# Fitting a nanobody to a charged helical site on a TfoX domain protein

How can a binder grip a surface where a small greasy patch lies among charged side chains? Burying hydrocarbon is usually favorable, but covering a charge strips away water, and the binder must offer polar partners in return. A nanobody faces this problem on a TfoX N-terminal domain-containing protein from Alphaproteobacteria.

Target sequence: MSDLMETVLIERTRELIPDDNVEQKKMFGSTCFMVNGNMLICASKRGLMARVGKDQEAEALSKPHATPCRPAGRPMPGFIRVEPEGIESDKDLKSWVDLARNYVCALPPKQAKPRKSKSGKARP

Starting nanobody: QVQLQESGGGLVQAGGSLRLSCAVSGITISTYYIYWYRQAPGKQRELVAIILPSGKTIYADSAKGRFTISRDNTKNTVYLQMDNLKPEDTAVYYCNASAGSDKYWGQGTQVTVSS

Modelled complex:
Amino acid sequence: MSDLMETVLIERTRELIPDDNVEQKKMFGSTCFMVNGNMLICASKRGLMARVGKDQEAEALSKPHATPCRPAGRPMPGFIRVEPEGIESDKDLKSWVDLARNYVCALPPKQAKPRKSKSGKARP
Amino acid sequence: QVQLQESGGGLVQAGGSLRLSCAVSGITISTYYIYWYRQAPGKQRELVAIILPSGKTIYADSAKGRFTISRDNTKNTVYLQMDNLKPEDTAVYYCNASAGSDKYWGQGTQVTVSS
């Protein structure tokens, strides 16, 4: 997938996420969409990584072009890798967004960065 | 029946401008992703610009700053304004409309830029 097609995937994904408080973060060459501090979906030149949770993993893996996420060969339960072929249509991409939201939006919010403090302490 | 009809191509001197049109019937363009692609002889077809249903636009590096994609929903038509044209912009330009599993292509319009 080209740099341009990756940018298109990122924008398509953002358009399909209905939450207004979505934060985007760059992580390991991916653009990750965060909802209330929780990772929802990451987009990259390799396709999509969707956080669907353990209970939905069997349903997610029954979908075309979906595989378990295995960074460095280690299982990452509740995370699904989707090849670009599996997200060519907006119908398919939306189904992954909805599946991920079903799990992630029920999670407790993760806290934002700690409050910045004004410290008068000398530092070297 | 869905039909995409490109027009506005032609021969132009380097540094000149052209405005391409993609007139669409059979679907409502505001709910579709509309792409402009181009293909030069002996080369792979490449994406030039896209307009999303929201109206957001994305450009290839080769087009950025020189080309502008836009749409007129009342005329169901998408445009590509091409300014400061270069000989390497010579290609057949195609529009594409995509949504869900639907993908529709126009027949293409030739753009030739002489040096």
């Amino acid at each position: 997938m080209s740099d341009l097609m990756e940018t298109v995937l990122i924008e398509r994904t953002r358009e399909l996420i209905p939450d207004d408080n979505v934060e985007q973060k760059k992580m390991f060459g991916s653009t990750c969409f965060m909802v209330n501090g929780n990772m929802l979906i990451c987009a990259s030149k390799r396709g999509l990584m969707a956080r669907v949770g353990k209970d939905q993993e069997a349903e997610a893996l029954s979908k075309p072009h979906a595989t378990p996420c295995r960074p460095a060969g280690r299982p990452m339960p509740g995370f699904i890798r989707v090849e670009p072929e599996g997200i060519e249509s907006d119908k398919d991409l939306k189904s992954w967004v909805d599946l991920a939201r079903n799990y992630v939006c029920a999670l407790p919010p993760k806290q934002a960065k700690p409050r910045k403090s004004k410290s008068g302490k000398a530092r070297p | 029946q869905v039909q995409l009809q490109e027009s506005g191509g032609g021969l132009v001197q380097a540094g000149g401008s052209l405005r391409l049109s993609c007139a669409v019937s059979g679907i409502t363009i505001s709910t579709y992703y509309i792409y402009w692609y181009r293909q030069a002889p002996g080369k792979q077809r490449e994406l030039v610009a896209i307009i999303l249903p929201s109206g957001k636009t994305i450009y290839a590096d080769s087009a950025k700053g020189r080309f502008t994609i836009s749409r007129d929903n009342t005329k169901n038509t998408v445009y590509l304004q091409m300014d400061n044209l270069k000989p390497e912009d010579t290609a057949v330009y195609y529009c594409n409309a995509s949504a869900g599993s639907d993908k529709y292509w126009g027949q293409g319009t030739q753009v030739t830029v002489s040096s």

All structures and binding effects described here are computed predictions, with no laboratory measurement behind them. Numbering runs sequentially along each chain and follows no antibody scheme.

The target presents L4, M5, T7, V8, E11, R12 and E15 on a helical stretch, E88 and S89 in a loop, and D90 and K91 in another helix. At the start, the binder's framework L47 rests on target L4, while I50, L52 and I58 of CDR2 cover target T7, V8 and E11. Binder K56 forms a salt bridge with E11, and binder S54 hydrogen-bonds to E15. In CDR1, Y33 lies against target R12 and D90 and hydrogen-bonds to the latter.

Each mutant is made from, and compared with, the incumbent, the leading nanobody at that point.

## L to N at position 52, S to F at position 101

With asparagine in CDR2 and phenylalanine in CDR3, the modelled interface deteriorates sharply. Binder L52 lies against target E11, and S101 only grazes target S89. Losing leucine's hydrocarbon or adding a bulky ring could be responsible, but the mutant has no reliable placement from which to judge.

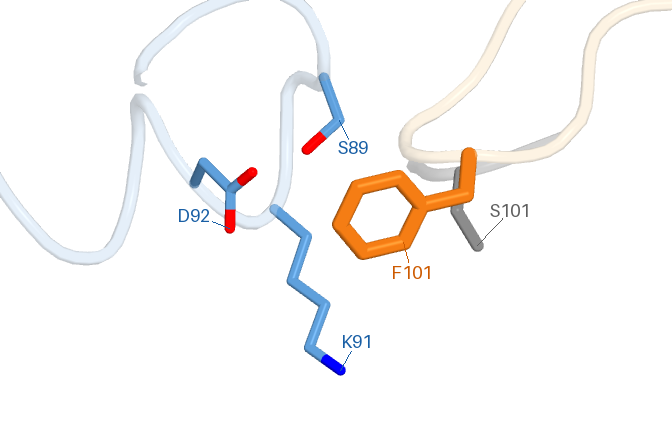
S to F at position 101, overlaid on the earlier pose near target S89, K91 and D92, with the old side chain gray, the new one orange and target residues blue. Here and below, any dashes link polar atoms that lie close in one sampled model; some don't hold up in repeat predictions, and the text doesn't count them.

## Y to W at position 33

Tryptophan at this CDR1 position underperforms in silico, and its binding geometry is uncertain. The larger ring lacks tyrosine's hydroxyl and may be unable to reproduce the hydrogen bond to target D90 while fitting beside R12.

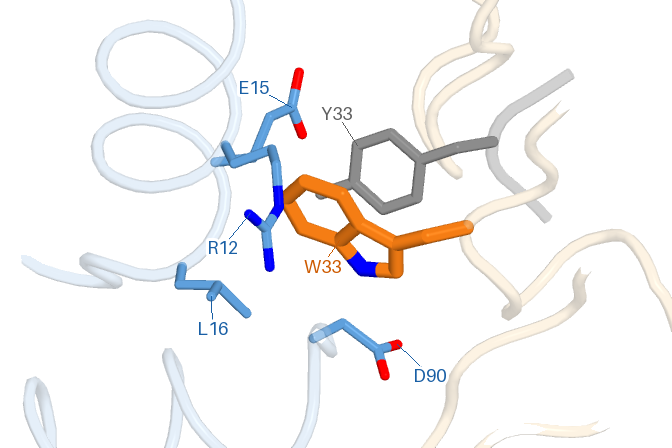
Y to W at position 33, with target R12, E15, L16 and D90.

## Y to K at position 33, S to A at position 54

Lysine in CDR1 with alanine in CDR2 is predicted to be very damaging, and no dependable pose emerges. Lysine might pair with target D90, but it also brings positive charge toward target R12. Alanine lacks the hydroxyl with which S54 can bond to target E15.

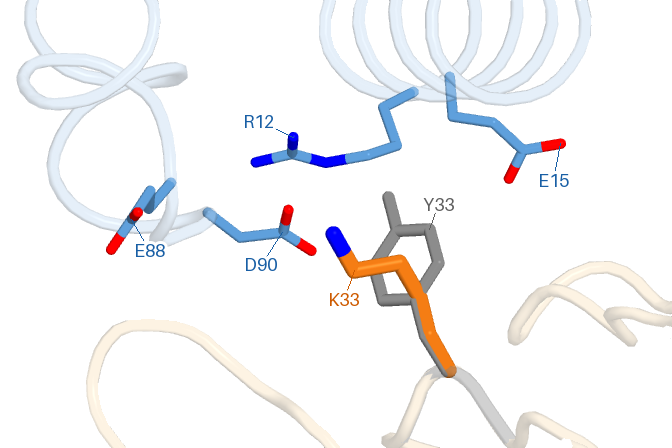
Y to K at position 33, overlaid on the earlier pose near target R12, E15, E88 and D90.

## Y to R at position 33, L to H at position 52

The calculation strongly disfavors this arginine and histidine pair and cannot settle on a complex. Arginine could, like lysine, be repelled by target R12, while histidine replaces the aliphatic cover on target E11 with a polar ring. Their effects cannot be separated.

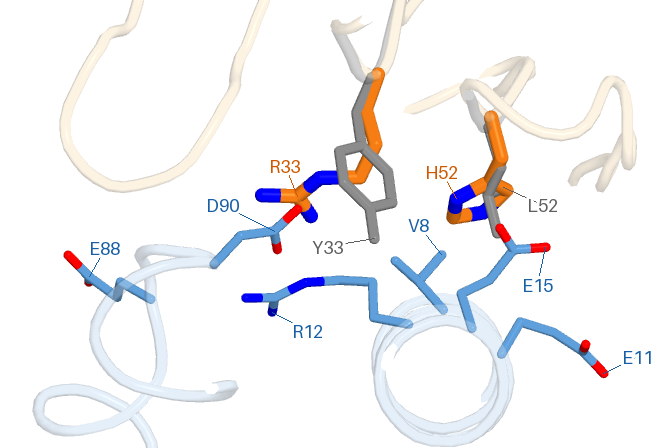
Y to R at position 33 and L to H at position 52, overlaid on the earlier pose near target E11, R12 and D90.

## Y to H at position 33, I to W at position 58, G to S at position 100

One change in each CDR gives a mutant that underperforms badly in silico and cannot be placed with confidence. Binder I58 fits against target T7, V8 and E11, where tryptophan may be too large. However, Y33's contacts are also at stake, and G100, which brushes target S89 and D90, gains a side chain.

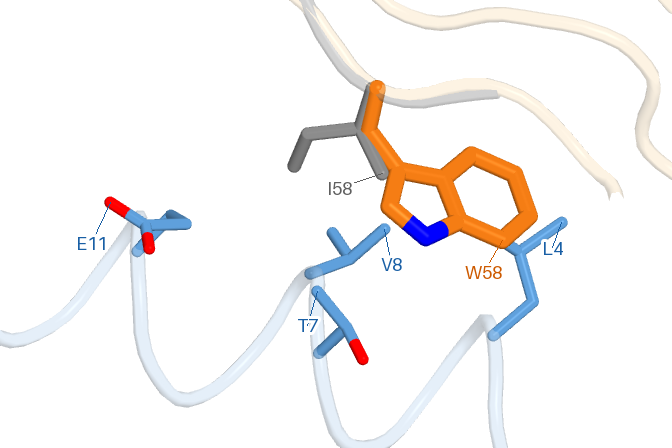
I to W at position 58, overlaid on the earlier pose near target L4, T7, V8 and E11.

## Y to N at position 33, S to H at position 54, K to N at position 56

Together these changes are expected to hurt greatly, and the pose is unresolved. They alter the binder's partners for target D90, E15 and E11 at once, including the charge needed for the E11 salt bridge. No single change can be blamed.

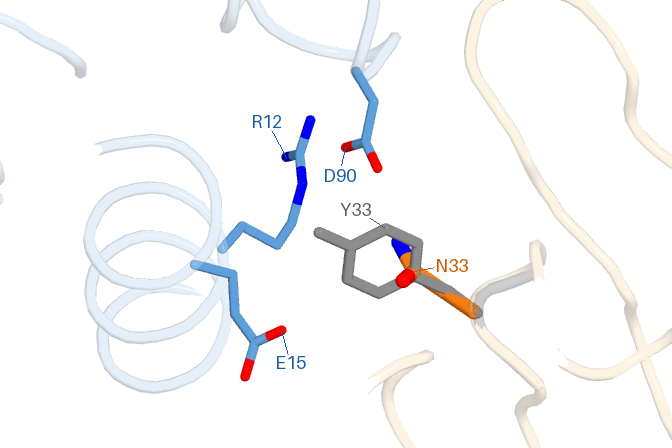
Y to N at position 33, overlaid on the earlier pose near target R12, E15 and D90.

## Y to N at position 33, G to D at position 100

With asparagine in CDR1 and aspartate in CDR3, the modelled interface improves. Binder N33 gives up tyrosine's packing but still hydrogen-bonds to target D90. Where G100 made only glancing contact, D100 forms a backbone hydrogen bond to target S89 and lies against K91, whose positive charge plausibly suits it.

Both changes enter the incumbent. The previous mutant also carried N33, a reminder that a poor combination can contain a usable change.

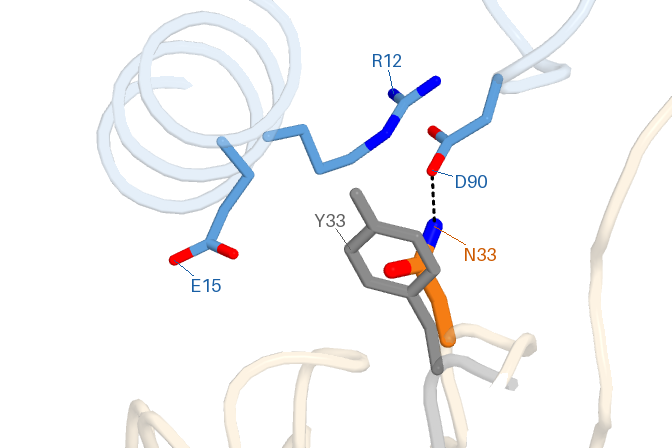
Y to N at position 33, with target R12, E15 and D90.

## I to V at position 29, D to G at position 100, S to A at position 101

Shortening these side chains is disfavored by the calculation. Position 29 has no persistent target contact either way, and position 101 still skims target S89. Glycine keeps the backbone hydrogen bond to S89 but loses contact with target K91. That loss is the likeliest cause, though it is not tested alone.

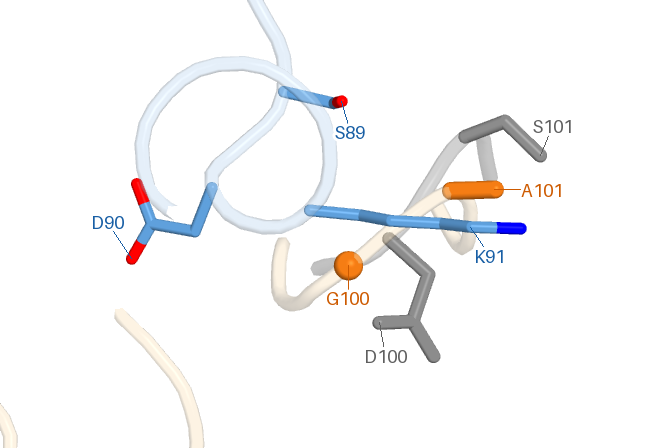
D to G at position 100 and S to A at position 101, with target S89, D90 and K91.

## T to G at position 28, S to H at position 98

Glycine in CDR1 with histidine in CDR3 is predicted to be advantageous, and both are carried forward. Position 28 stays clear of the target. H98 reaches where serine did not, lying against target E88 and S89 and hydrogen-bonding to the E88 backbone. Binder N33 also gains contact with target R12.

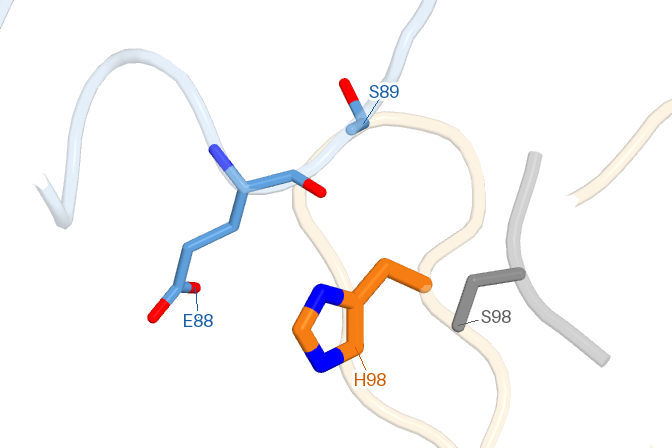
S to H at position 98, with target E88 and S89.

## H to A at position 98

Alanine here is expected to hurt severely. The bond to the target E88 backbone and the packing against E88 and S89 vanish, leaving a faint touch on D90. Because this change stands alone, it shows that the incumbent depends on H98, probably for both its reach and its polar ring.

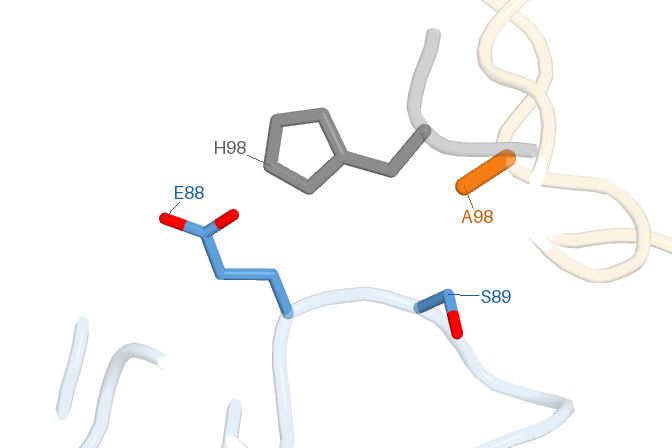
H to A at position 98, with target E88 and S89.

## I to L at position 58

This CDR2 isomer swap is predicted to be tolerated, with no clear gain, so the incumbent stands. Leucine keeps isoleucine's current contacts with target V8 and E11 and adds T7, while binder L52 reaches target R12. Extra contacts evidently need not mean a better design.

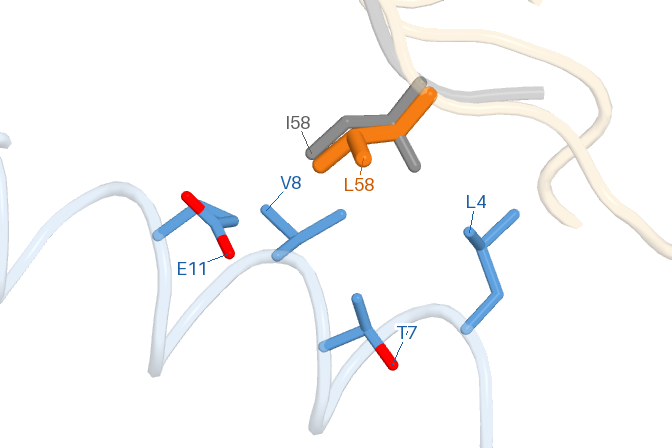
I to L at position 58, with target L4, T7, V8 and E11.

## P to A at position 53, S to T at position 54

These neighboring CDR2 changes make the modelled interface deteriorate markedly. Alanine loses proline's light contact with target E15 and D90, and threonine, despite its hydroxyl, loses the hydrogen bond to E15. Binder Y35 gains target M5, but N33 slips off R12 and H98 loses its packing against E88 and S89. The spread of effects suggests that the whole binder shifts.

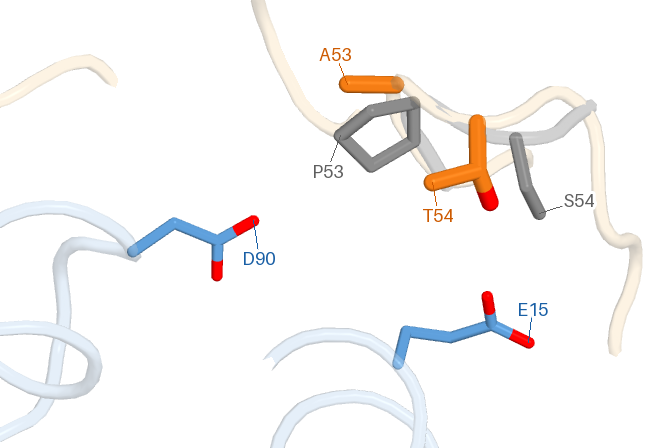
S to T at position 54 and P to A at position 53, with target E15 and D90.

## Y to S at position 59

Serine at this CDR2 position performs about the same in silico and is not adopted. Either residue only brushes target L4, so the ring seems to contribute little. Binder H98 loses contact with target S89 at no evident cost.

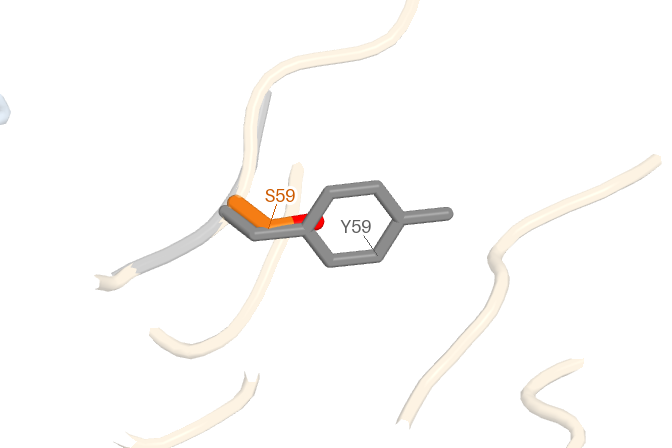
Y to S at position 59, with no target residue close enough to draw.

## Y to T at position 35

Threonine at this CDR1 position is predicted to be highly damaging, leaving no trustworthy pose. Y35 only grazes target R12 and E88, so its contacts do not explain the size of the effect. The ring may support neighboring binder residues or fill space between the proteins.

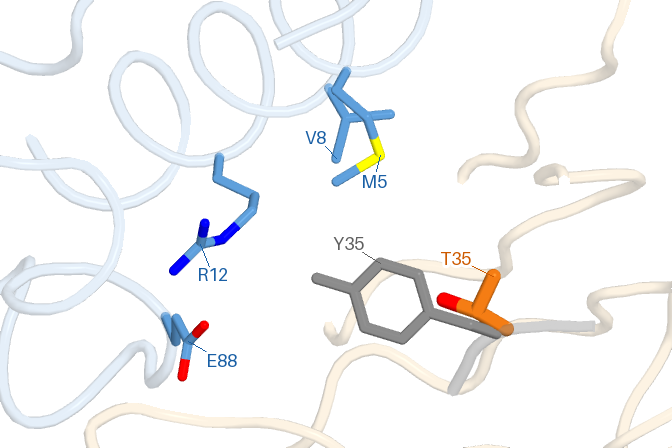
Y to T at position 35, overlaid on the earlier pose near target M5, V8, R12 and E88.

## D to G at position 102

Glycine at this CDR3 position outperforms aspartate in silico and joins the incumbent. Neither residue holds a contact with the target, and binder H98 even loses its packing against target S89, so contacts offer no explanation. Glycine might relax the loop, or removing a negative charge might ease the approach to an acidic site.

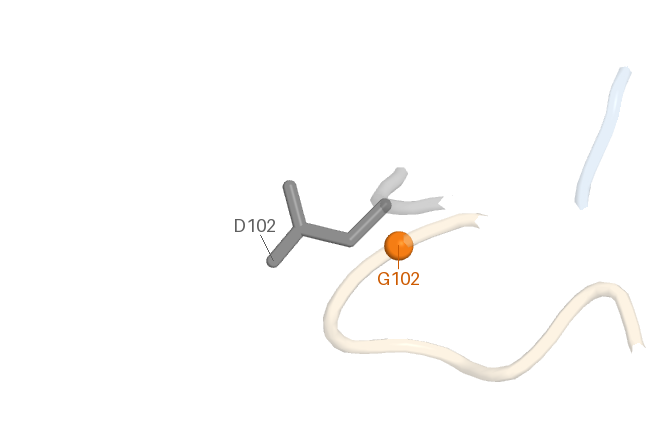
D to G at position 102, with no target residue close enough to draw.

## L to F at position 52

Phenylalanine in CDR2 leaves the modelled interface about as good as before, and leucine stays. The ring extends contact from target E11 to R12 and E15. Binder Y35 gains packing and a hydrogen bond with target D90, and S54 gains a backbone hydrogen bond to E15. These gains appear to be offset as binder N33 leaves R12, H98 loses its bond to E88, and D100 leaves K91.

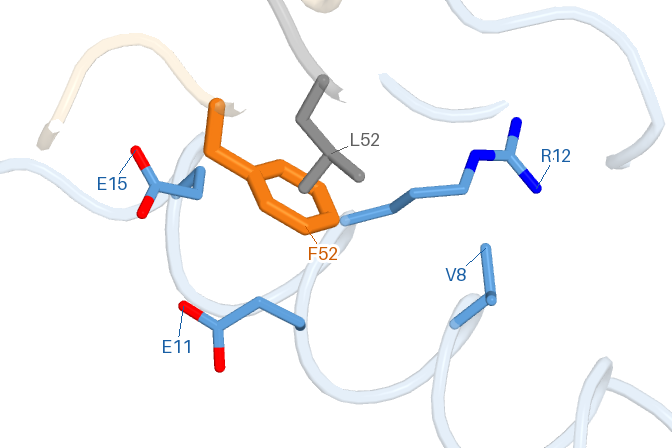
L to F at position 52, with target V8, E11, R12 and E15.

## I to T at position 34, P to I at position 53, I to L at position 58

The calculation favors this CDR1 and CDR2 combination, which becomes the incumbent. Position 34 remains out of contact, I53 skims target D90 as proline did, and L58 keeps target V8 but drops E11. Elsewhere, binder Y35 settles against target M5 and V8, and I50 against L4, while N33 leaves R12. Better burial of the hydrophobic patch is a plausible explanation, but no one change earns the credit. L58 alone was neutral earlier.

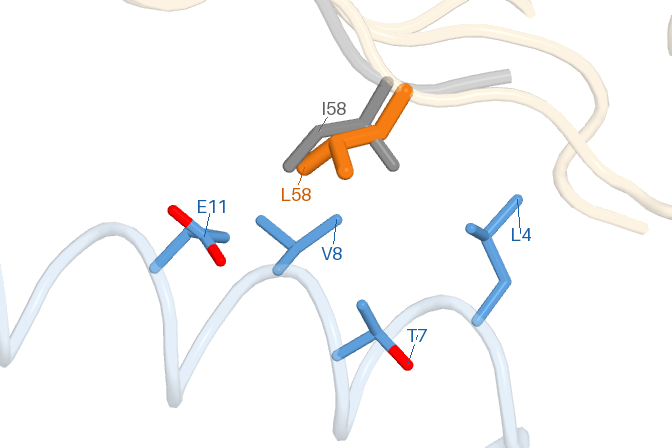
I to L at position 58, with target L4, T7, V8 and E11.

## N to Y at position 33, H to A at position 98

Restoring tyrosine while trimming histidine to alanine underperforms by a wide margin in silico. Y33 lies against target R12 and D90 without asparagine's hydrogen bond, and A98 loses the bond to the E88 backbone. Binder L58 gains target T7, but Y35 leaves V8, I50 leaves L4, and L52 leaves R12. Alanine at 98 was already very costly alone, so tyrosine's share is unknown.

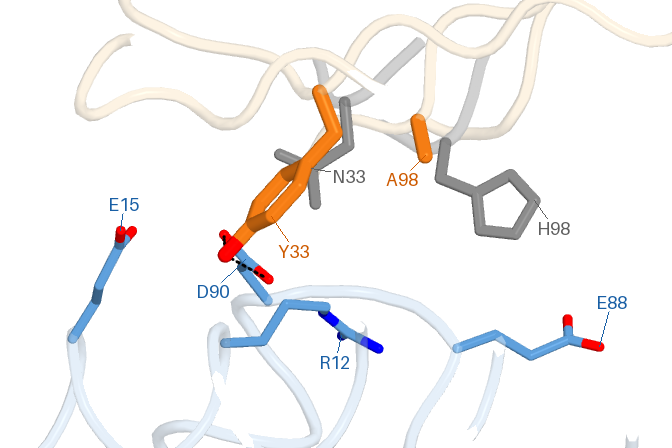
N to Y at position 33 and H to A at position 98, with target R12, E15, E88 and D90.

## The resulting nanobody

The best design overall carries G28, N33, T34, I53, L58, H98, D100 and G102. It far outperforms the starting nanobody in silico, and its interface is predicted with confidence.

Final nanobody: QVQLQESGGGLVQAGGSLRLSCAVSGIGISTYNTYWYRQAPGKQRELVAIILISGKTLYADSAKGRFTISRDNTKNTVYLQMDNLKPEDTAVYYCNAHADSGKYWGQGTQVTVSS

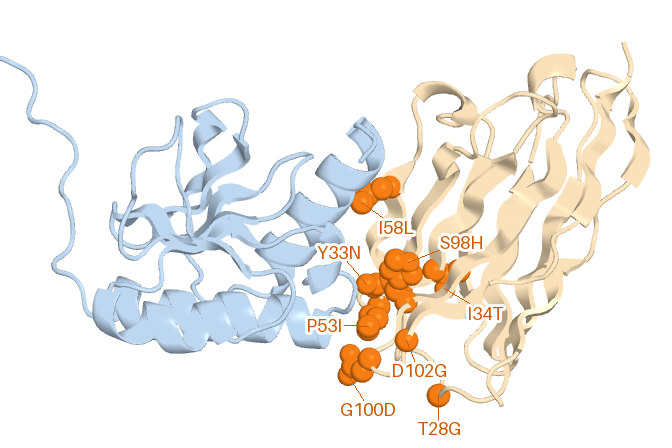
The final complex, with the target pale blue, the binder pale orange and side chains that differ from the start as orange spheres.

## What this target wants from a binder

The predictions favor a hydrophobic center bordered by well-placed polar groups. Binder Y35, L47, I50 and L58 cover target L4, M5 and V8, calling for an aromatic ring at 35 and medium aliphatic side chains at the others. L52 and K56 rest against target R12 and E11, whose hydrocarbon stems can provide packing surface.

Around the border, the favored design uses a compact amide at 33 to bond with target D90, serine at 54 for E15, and histidine at 98 for the E88 backbone. Binder D100 sits against target K91, and the unchanged K103 forms a salt bridge with E88. Glycine is preferred to aspartate at 102.

The clearest changes to avoid are alanine at 98, threonine at 35 and tryptophan at 33. Positive charge at 33, polar residues at 52, tryptophan at 58 and replacements for S54 are also suspect, though they appear only in poorly performing combinations. Above all, the predictions favor changes that preserve the contacts on both the helix and the loop, since a gain on one can be cancelled by a loss on the other.